# Interface swaps in a minibinder against a TonB C-terminal domain-containing protein

The target is a TonB C-terminal domain-containing protein from an Acidobacteriota bacterium.

Target sequence: MEVVPEYWHKYFAELEGHPDNSSNTTEKLYYIRPGNGVSAPHPSFDPEPEYSEAARQLKYQGTVVLSLVVDPAGTTRDLQITNPVGLGLDEKAIHAVKMWKFEPGMKDGVAVPISLHVEFGFRLY

Starting binder: QKFTFKELQIMREILDRAVEEVLENKDSPDADEELKILNKMMEMWQKDIKEANRRRFRRNSKKRAVKQ

Computed backbone of the complex, before any changes:
Amino acid sequence: MEVVPEYWHKYFAELEGHPDNSSNTTEKLYYIRPGNGVSAPHPSFDPEPEYSEAARQLKYQGTVVLSLVVDPAGTTRDLQITNPVGLGLDEKAIHAVKMWKFEPGMKDGVAVPISLHVEFGFRLY
Amino acid sequence: QKFTFKELQIMREILDRAVEEVLENKDSPDADEELKILNKMMEMWQKDIKEANRRRFRRNSKKRAVKQ
């Protein structure tokens, strides 16, 4: 039997009301909002996730949503599932996002860590 | 009756394993029917996940109202 991945475990723990604060969060995180002076990070390397073979064979579809932080160096961290789909698709989305690189977001000319969500619509045509 | 969060987690583990086992034996005469049933169950599971997310929000709102 395949064990539920670590990210799935965190998601269900949060549903039970036991949020997993995996790090000391004294860091100030920024969010992109109209008029708040924060410029968006821009992807510079963002490979698309692969379809899992099982989901491909069943034509199983869904939208995986992850939250993450783009740090001032343009790398991703603090990945969390906010909407799981199953059948290996969540793992494919996480694998892809771990490789992504960004031009970092800015506030007053300074690169800042930005929290954002990414949606992966797994569809077969 | 709604499923608990633990039940939804276990259901997903069972569904994923069952799909893999049927795919390993696709020549079985029942394979196509089993995959259709599993696919439907997985779609229902996605609906239950959306409901569970909504319940989490409603639960937090009720706690705030009680404090007032």
């Amino acid at each position: 039997m395949e064990v539920v991945p670590e990210y799935w475990h965190k998601y269900f723990a949060e549903l039970e009301g036991h949020p997993d604060n995996s790090s000391n969060t004294t860091e100030k995180l920024y969010y992109i909002r109209p008029g708040n002076g924060v410029s968006a990070p821009h992807p510079s390397f963002d490979p698309e996730p692969e379809y899992s073979e099982a989901a491909r064979q069943l034509k199983y579809q869904g939208t995986v949503v992850l939250s993450l932080v783009v740090d001032p160096a343009g790398t991703t961290r603090d990945l969390q599932i906010t909407n799981p789909v199953g059948l290996g698709l969540d793992e494919k989305a996480i694998h892809a996002v771990k490789m992504w690189k960004f031009e970092p977001g800015m506030k007053d000319g300074v690169a800042v860590p930005i929290s954002l969500h990414v949606e992966f619509g797994f569809r077969l045509y | 009756q709604k499923f608990t969060f633990k039940e939804l987690q276990i259901m997903r583990e069972i569904l994923d394993r069952a799909v893999e086992e049927v795919l390993e034996n696709k020549d079985s005469p029942d394979a196509d029917e089993e995959l259709k049933i599993l696919n439907k169950m997985m779609e229902m599971w996605q609906k239950d996940i959306k409901e569970a997310n909504r319940r989490r929000f409603r639960r937090n709102s009720k706690k705030r109202a009680v404090k007032q």

All structures and binding outcomes here are computed, and none has been tested by experiment.

## The central faces of the two helices

Versus the starting design, which is the first baseline, the binder mutant V19I/Q46V is predicted to bind far worse. In the baseline, V19 on helix 1 rests on target L58 and L87, while Q46 on helix 2 hydrogen-bonds to target Y60 and the backbone of Q61. The mutant cannot be placed reliably on the target. Valine cannot supply glutamine's side-chain bonds, and isoleucine may crowd the leucines, so either swap could be responsible. Neither is kept.

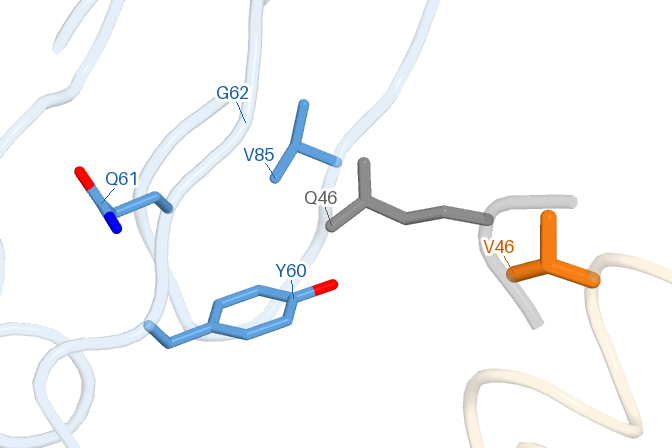
Q46V near target Y60, Q61 and V85, with the mutant overlaid on the earlier pose, the old side chain gray, the new one orange and target residues blue. Each close-up shows one of several predicted models, with close polar atoms joined by dashes; a bond that most other predictions lack is treated as absent in the text.

A52S likely makes a tighter binder than the baseline in the model. This helix 2 position lies against target L15 with either residue. The pose shifts, and the backbone of binder M42 gains a hydrogen bond to target Y60. Meanwhile, binder N39 loses its bond to the target L58 backbone, and binder Q46 and I49 lose packing against target Y60 and Y11, respectively. The benefit may come from this repositioning, and the mutant becomes the baseline.

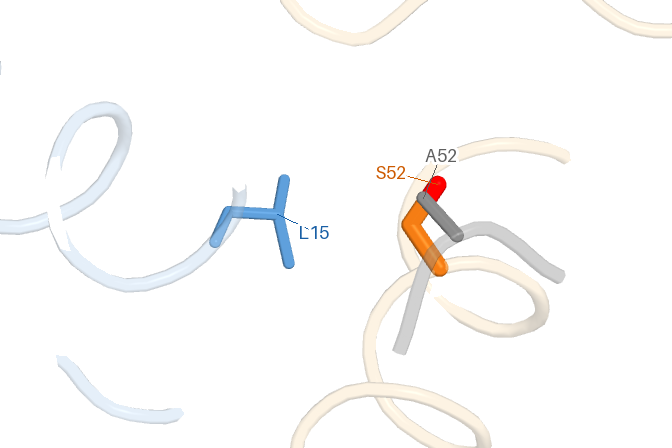
A52S beside target L15.

Predicted binding after D16E, N39E and R56Q is improved. Binder E16 preserves aspartate's packing and backbone hydrogen bond at target L87 and also reaches target M1. Binder E39 extends its position's packing from target L58 to Y60, whereas Q56 only grazes target L15, where arginine packs. The longer reach of the glutamates may help, although no swap is tested alone. All three carry forward.

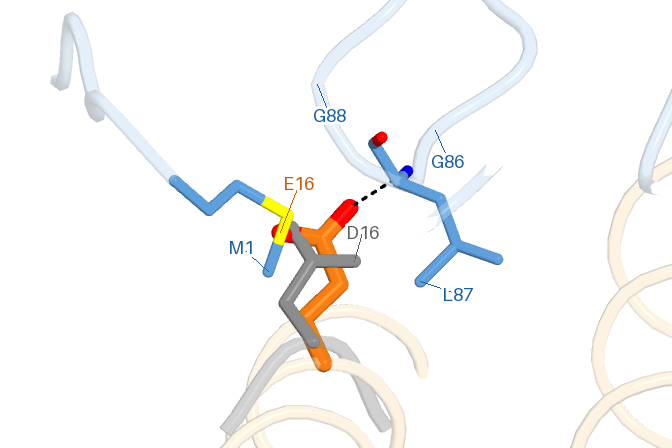
D16E with target M1 and G86 to G88.

With K6R, E39N and Q68Y, the binder is expected to rank below the baseline. Position 6 stays at the fringe of target E16, and the terminal tyrosine finds new packing on target P43 and F102. However, binder N39 only brushes target L58 and Y60. Binder M42 and I49 also lose packing on target G86 and F12, and N53 loses its bond to target Y11. These central losses may outweigh the terminal gain, and the baseline stands.

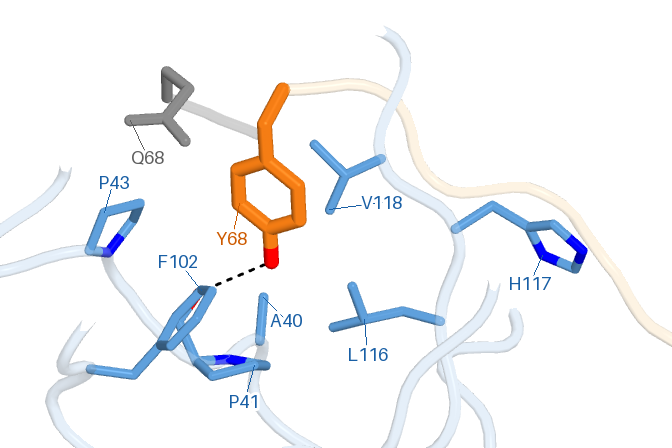
Q68Y near target P43, F102 and H117, with the old binder overlaid on the new pose.

## The far end of helix 2 and the target's W8–E16 region

K67M is predicted to bind about as well as the baseline. The lysine, near the end of helix 2, has no stable partner, and methionine only skims target V118 and E119. So slight a contact probably buries little hydrophobic surface, and the swap is not retained.

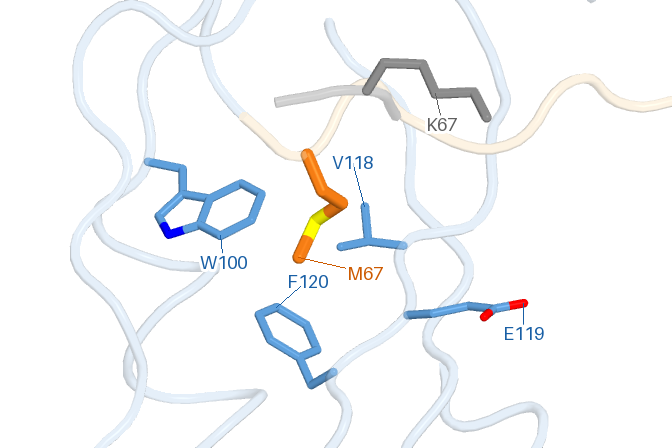
K67M near target W100, V118, E119 and F120.

K62R likely leaves the modeled binder neither tighter nor looser than the baseline. Lysine only grazes target H117. Arginine hydrogen-bonds to the target P41 backbone, and its own backbone pairs with those of target H117 and E119. The contacts do not explain why these bonds bring no benefit. Lysine stays.

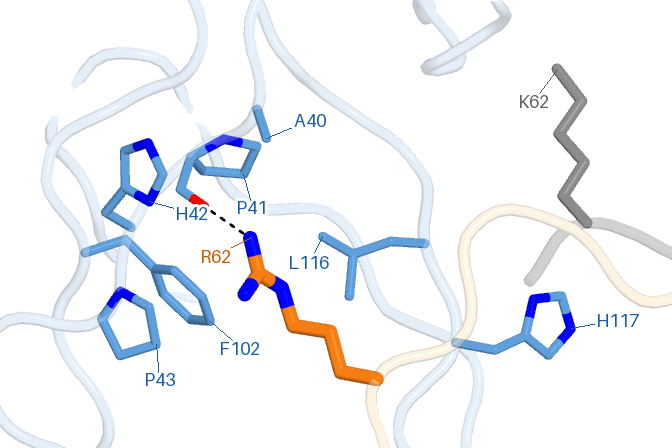
K62R near target P41, P43 and H117, with the old binder superimposed on the new pose.

Computed binding after F5Y, N53Y and K62V is greatly reduced. Binder F5 lies against target L15 and E16, but Y5 has no lasting contact. Binder Y53 trades hydrogen bonds to target Y11, N83 and the T82 backbone for packing on T82 and P84. Binder V62 gains packing on target P43, W100 and V118, plus backbone pairing, yet R12 and W45 lose target W8, and I49 loses target F12. The larger tyrosines may unseat the central interface. All three swaps are dropped.

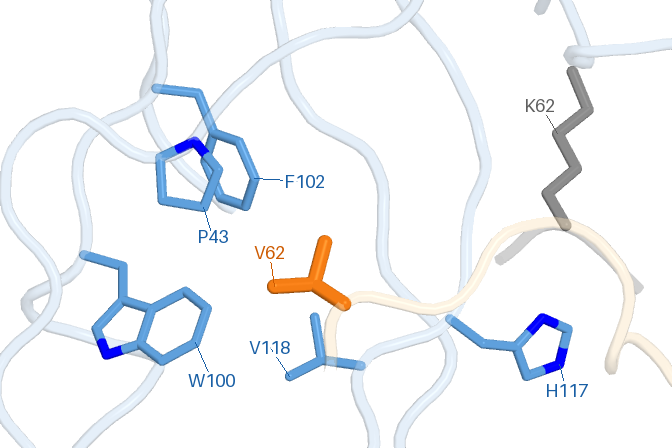
K62V near target P43, W100 and V118, with the old binder overlaid on the new pose.

With L8E, the binder is predicted to rank far below the baseline. This helix 1 leucine touches target F12 only lightly, and glutamate makes no stable contact. Target F12 gains binder F5 but loses I49, and binder K26 loses its hydrogen bond to target Q57. So large an effect from a marginal contact suggests that leucine supports nearby hydrophobic packing, where a charge would be costly. Leucine stays.

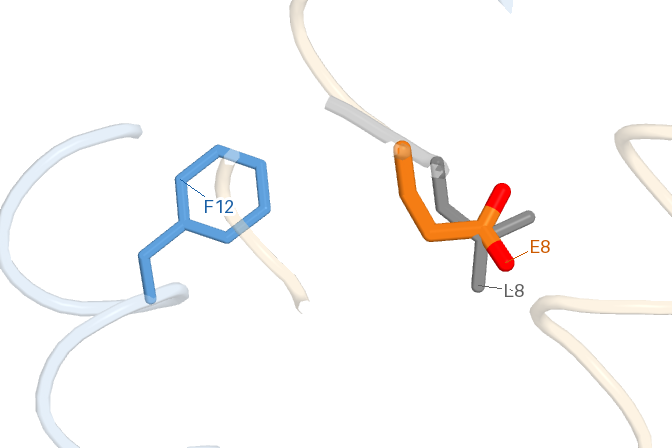
L8E beside target F12.

Versus the baseline, R12K/L35D binds far worse in the prediction. Binder R12 ordinarily lies against target W8, and L35 against target L58, but the mutant has no dependable pose. Lysine lacks the flat guanidinium group that suits an aromatic ring, and aspartate would put a charge beside a leucine. Either could contribute, and neither is kept.

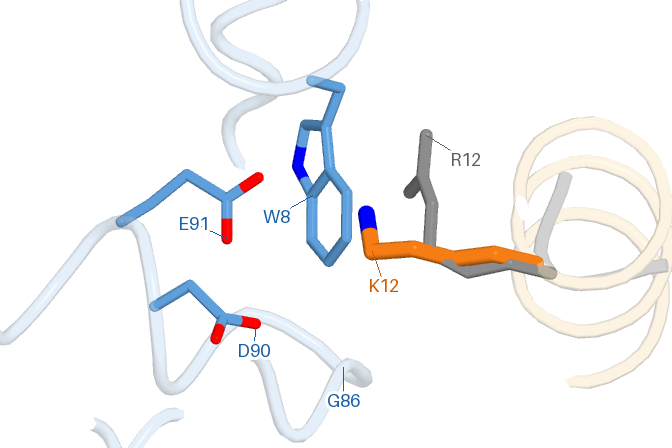
R12K near target W8, G86, D90 and E91, with the mutant overlaid on the earlier pose.

## Helix 2 and the interface margins

R64M is expected to make the binder neither tighter nor looser than the baseline. Arginine has no consistent partner, whereas methionine settles against target E48, W100 and F120 and forms backbone bonds with target E119 and G121. Binder K62 adds a salt bridge to target D46, and Q68 a backbone bond to target R123. The contacts alone do not account for the neutral result, and the swap is not adopted.

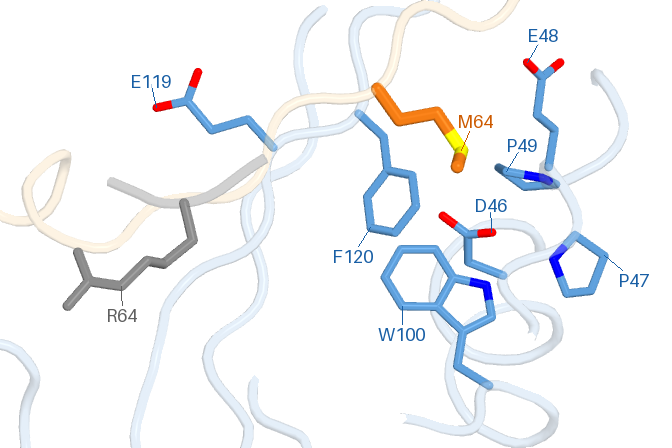
R64M among target E48, W100 and F120, with the old binder superimposed on the new pose.

Modeled binding after E39L, E43H and F57Y is reduced. Binder L39 keeps target Y60 but loses L58, H43 meets target Y60 as glutamate does, and Y57 gains target H117. Binder Q46 shifts its packing from target V85 to Y60, while M42 loses its backbone bond to target Y60 and its contact with G86. Rearrangement around that tyrosine is a plausible cause. The baseline stands.

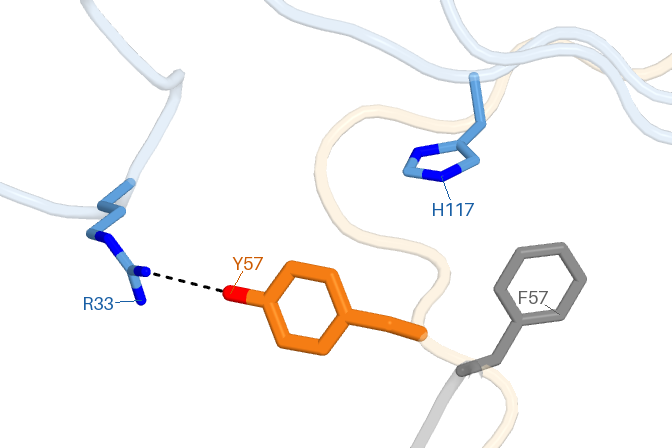
F57Y near target R33 and H117, with the old binder overlaid on the new pose.

With Q9D, F57R and K67R, the binder likely ranks alongside the baseline in predicted binding. The shorter D9 gives up glutamine's packing on target F12 and merely brushes V4, and binder F5 loses target E16. The two arginines, at previously unengaged positions, just reach target H117 and R123. The losses appear tolerable or offset, and nothing carries forward.

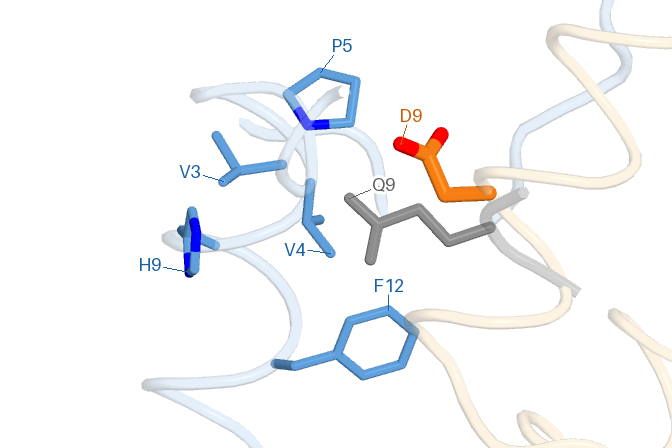
Q9D near target V4, H9 and F12.

Versus the baseline, F57R/K63R is computed to bind about equally well. Neither helix 2 position holds a stable target contact before or after, which fits the neutral outcome. The baseline is unchanged.

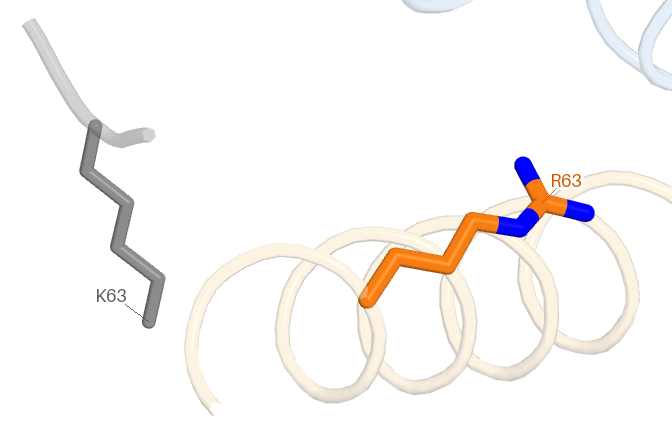
K63R, with the old binder overlaid on the new pose and no target residue near enough to draw.

F5M, K6H and L35Y likely make a looser binder than the baseline in the model. Binder M5 retains target L15 and E16 and adds F12, and position 6 goes from grazing target E16 to bonding with it through the backbone. Binder Y35, like leucine, rests on target L58. Binder K26 loses its bond to target Q57, perhaps because the bulkier tyrosine disturbs that region, but the contacts give no clear cause. The swaps are discarded.

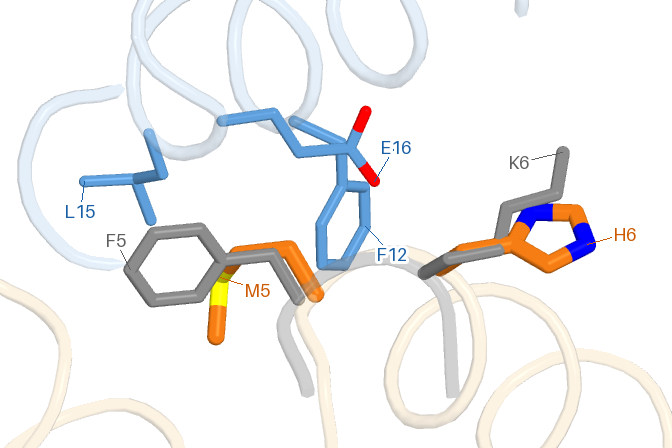
F5M and K6H with target F12, L15 and E16.

Predicted binding after K50L, R64H and K67R is essentially unchanged. Position 50 remains in faint contact with target N83, while binder H64 newly meets target I32 and R67 skims target E119. Binder L23 loses its packing on target L58. These changes may be minor or may cancel, and none is retained.

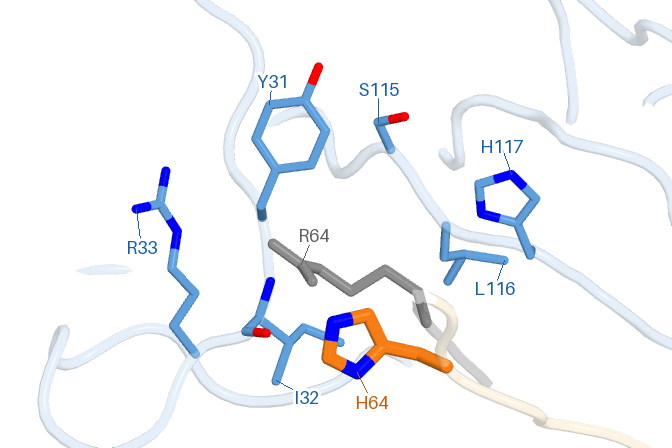
R64H near target Y31, I32, R33 and H117.

## Helix 1 and the adjoining loop

With F5N and S52A, the binder is predicted to rank above the baseline. Binder N5 keeps phenylalanine's packing on target L15 and E16 and adds hydrogen bonds to the L15 backbone and to that glutamate. The restored A52 sits against target L15, which serine only grazes in the baseline. The pose shifts, and binder R59 also bonds to the target L15 backbone.

A small amide plausibly suits the polar groups at the end of this target helix, though its contribution is not isolated. Since A52S helps in the starting design, either the preference at position 52 depends on context or F5N outweighs a cost of reverting. Both swaps enter the baseline.

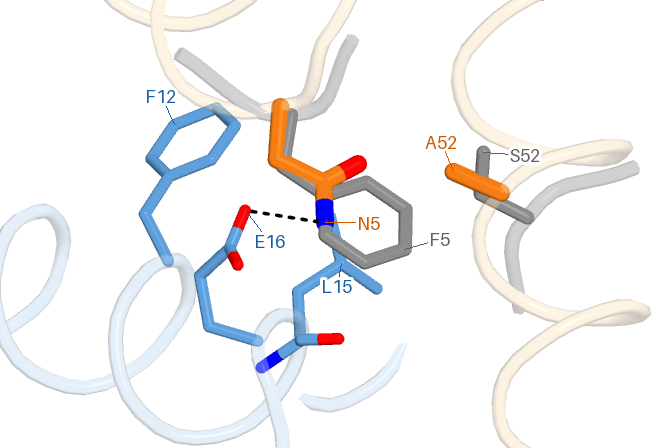
F5N and S52A with target F12, L15 and E16.

Versus this baseline, N5Q/E16S/E39D is predicted to bind far worse. No reliable pose emerges, so the new contacts are unknown. Glutamine may overshoot the bonding geometry of binder N5, serine may fall short of target L87, and aspartate may fail to span target L58 and Y60. Side-chain length is a plausible common factor, and none of the swaps is kept.

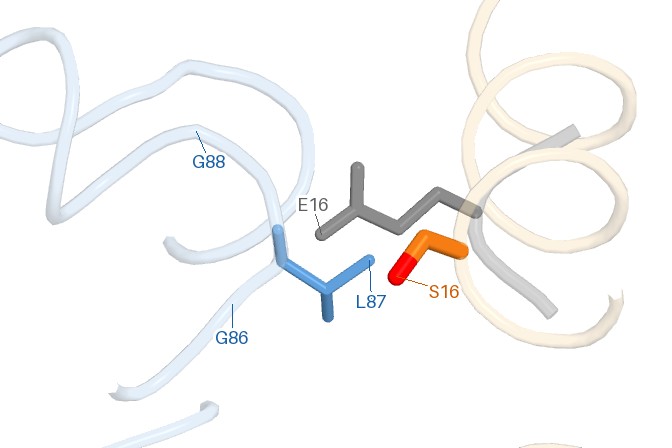
E16S near target G86, L87 and G88, with the mutant overlaid on the earlier pose.

E13F and K26L are expected to make a looser binder than the baseline. Previously unengaged, position 13 now lies against target V4, P5 and W8, while L26 in the binder's loop cannot form lysine's hydrogen bond to target Q57. The pose shifts, giving binder R12 salt bridges to target D90 and E91 but costing N5 its bonds to target L15 and E16. The lost bonds may matter more than the gains. The baseline stands.

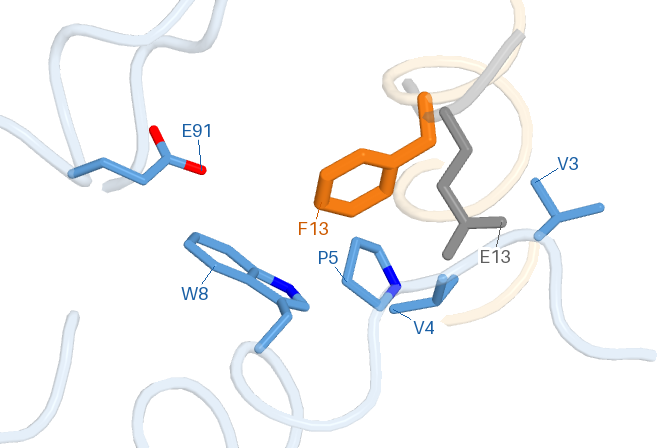
E13F near target V4, P5, W8 and E91.

## The whole interface

The best design carries F5N, D16E, N39E and R56Q, with alanine restored at position 52. It is predicted to bind far better than the starting design, and its interface is modeled with confidence.

Final binder: QKFTNKELQIMREILERAVEEVLENKDSPDADEELKILEKMMEMWQKDIKEANRRQFRRNSKKRAVKQ

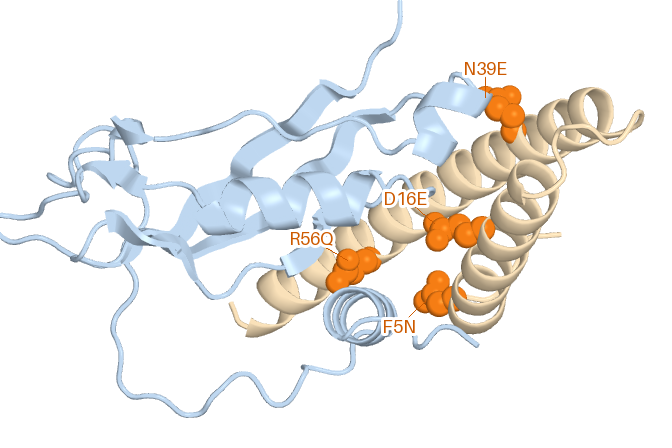
The final complex, with the target pale blue, the binder pale orange and side chains that differ from the start as orange spheres.

The predictions favor a hydrophobic face spread over both binder helices. Binder V19, L23 and L35 gather around target L58, and binder M42 covers target Y60, G86 and L87. Binder W45 and I49 together cover target W8, Y11, F12, P84 and V85, with binder R12 also on target W8 and a small residue at position 52 beside target L15. Several of these positions are never varied, so their roles rest on modeled contacts alone.

Around this face, the predictions favor polar side chains of suitable reach. These are asparagine at binder position 5 for target L15 and E16, glutamate at 16 for target L87, and glutamate at 39 for target L58 and Y60. Every mutant that replaces binder E39 fares worse, though always alongside other swaps. Further hydrogen bonds link binder K26 to target Q57, Q46 to target Y60 and Q61, N53 to target Y11 and N83, and Q56 and R59 to the target backbone at E14 and L15.

The clearest swap to avoid is L8E in the binder. Combined mutants also argue, less directly, against aspartate or tyrosine at 35, tyrosines at 5 and 53, and nonpolar residues at 26 and 46. Swaps confined to positions 57, 62, 63, 64 and 67 bring no predicted gain even when they add contacts, so the predictions favor preserving the central packing and its surrounding hydrogen bonds over extending the interface along the end of helix 2.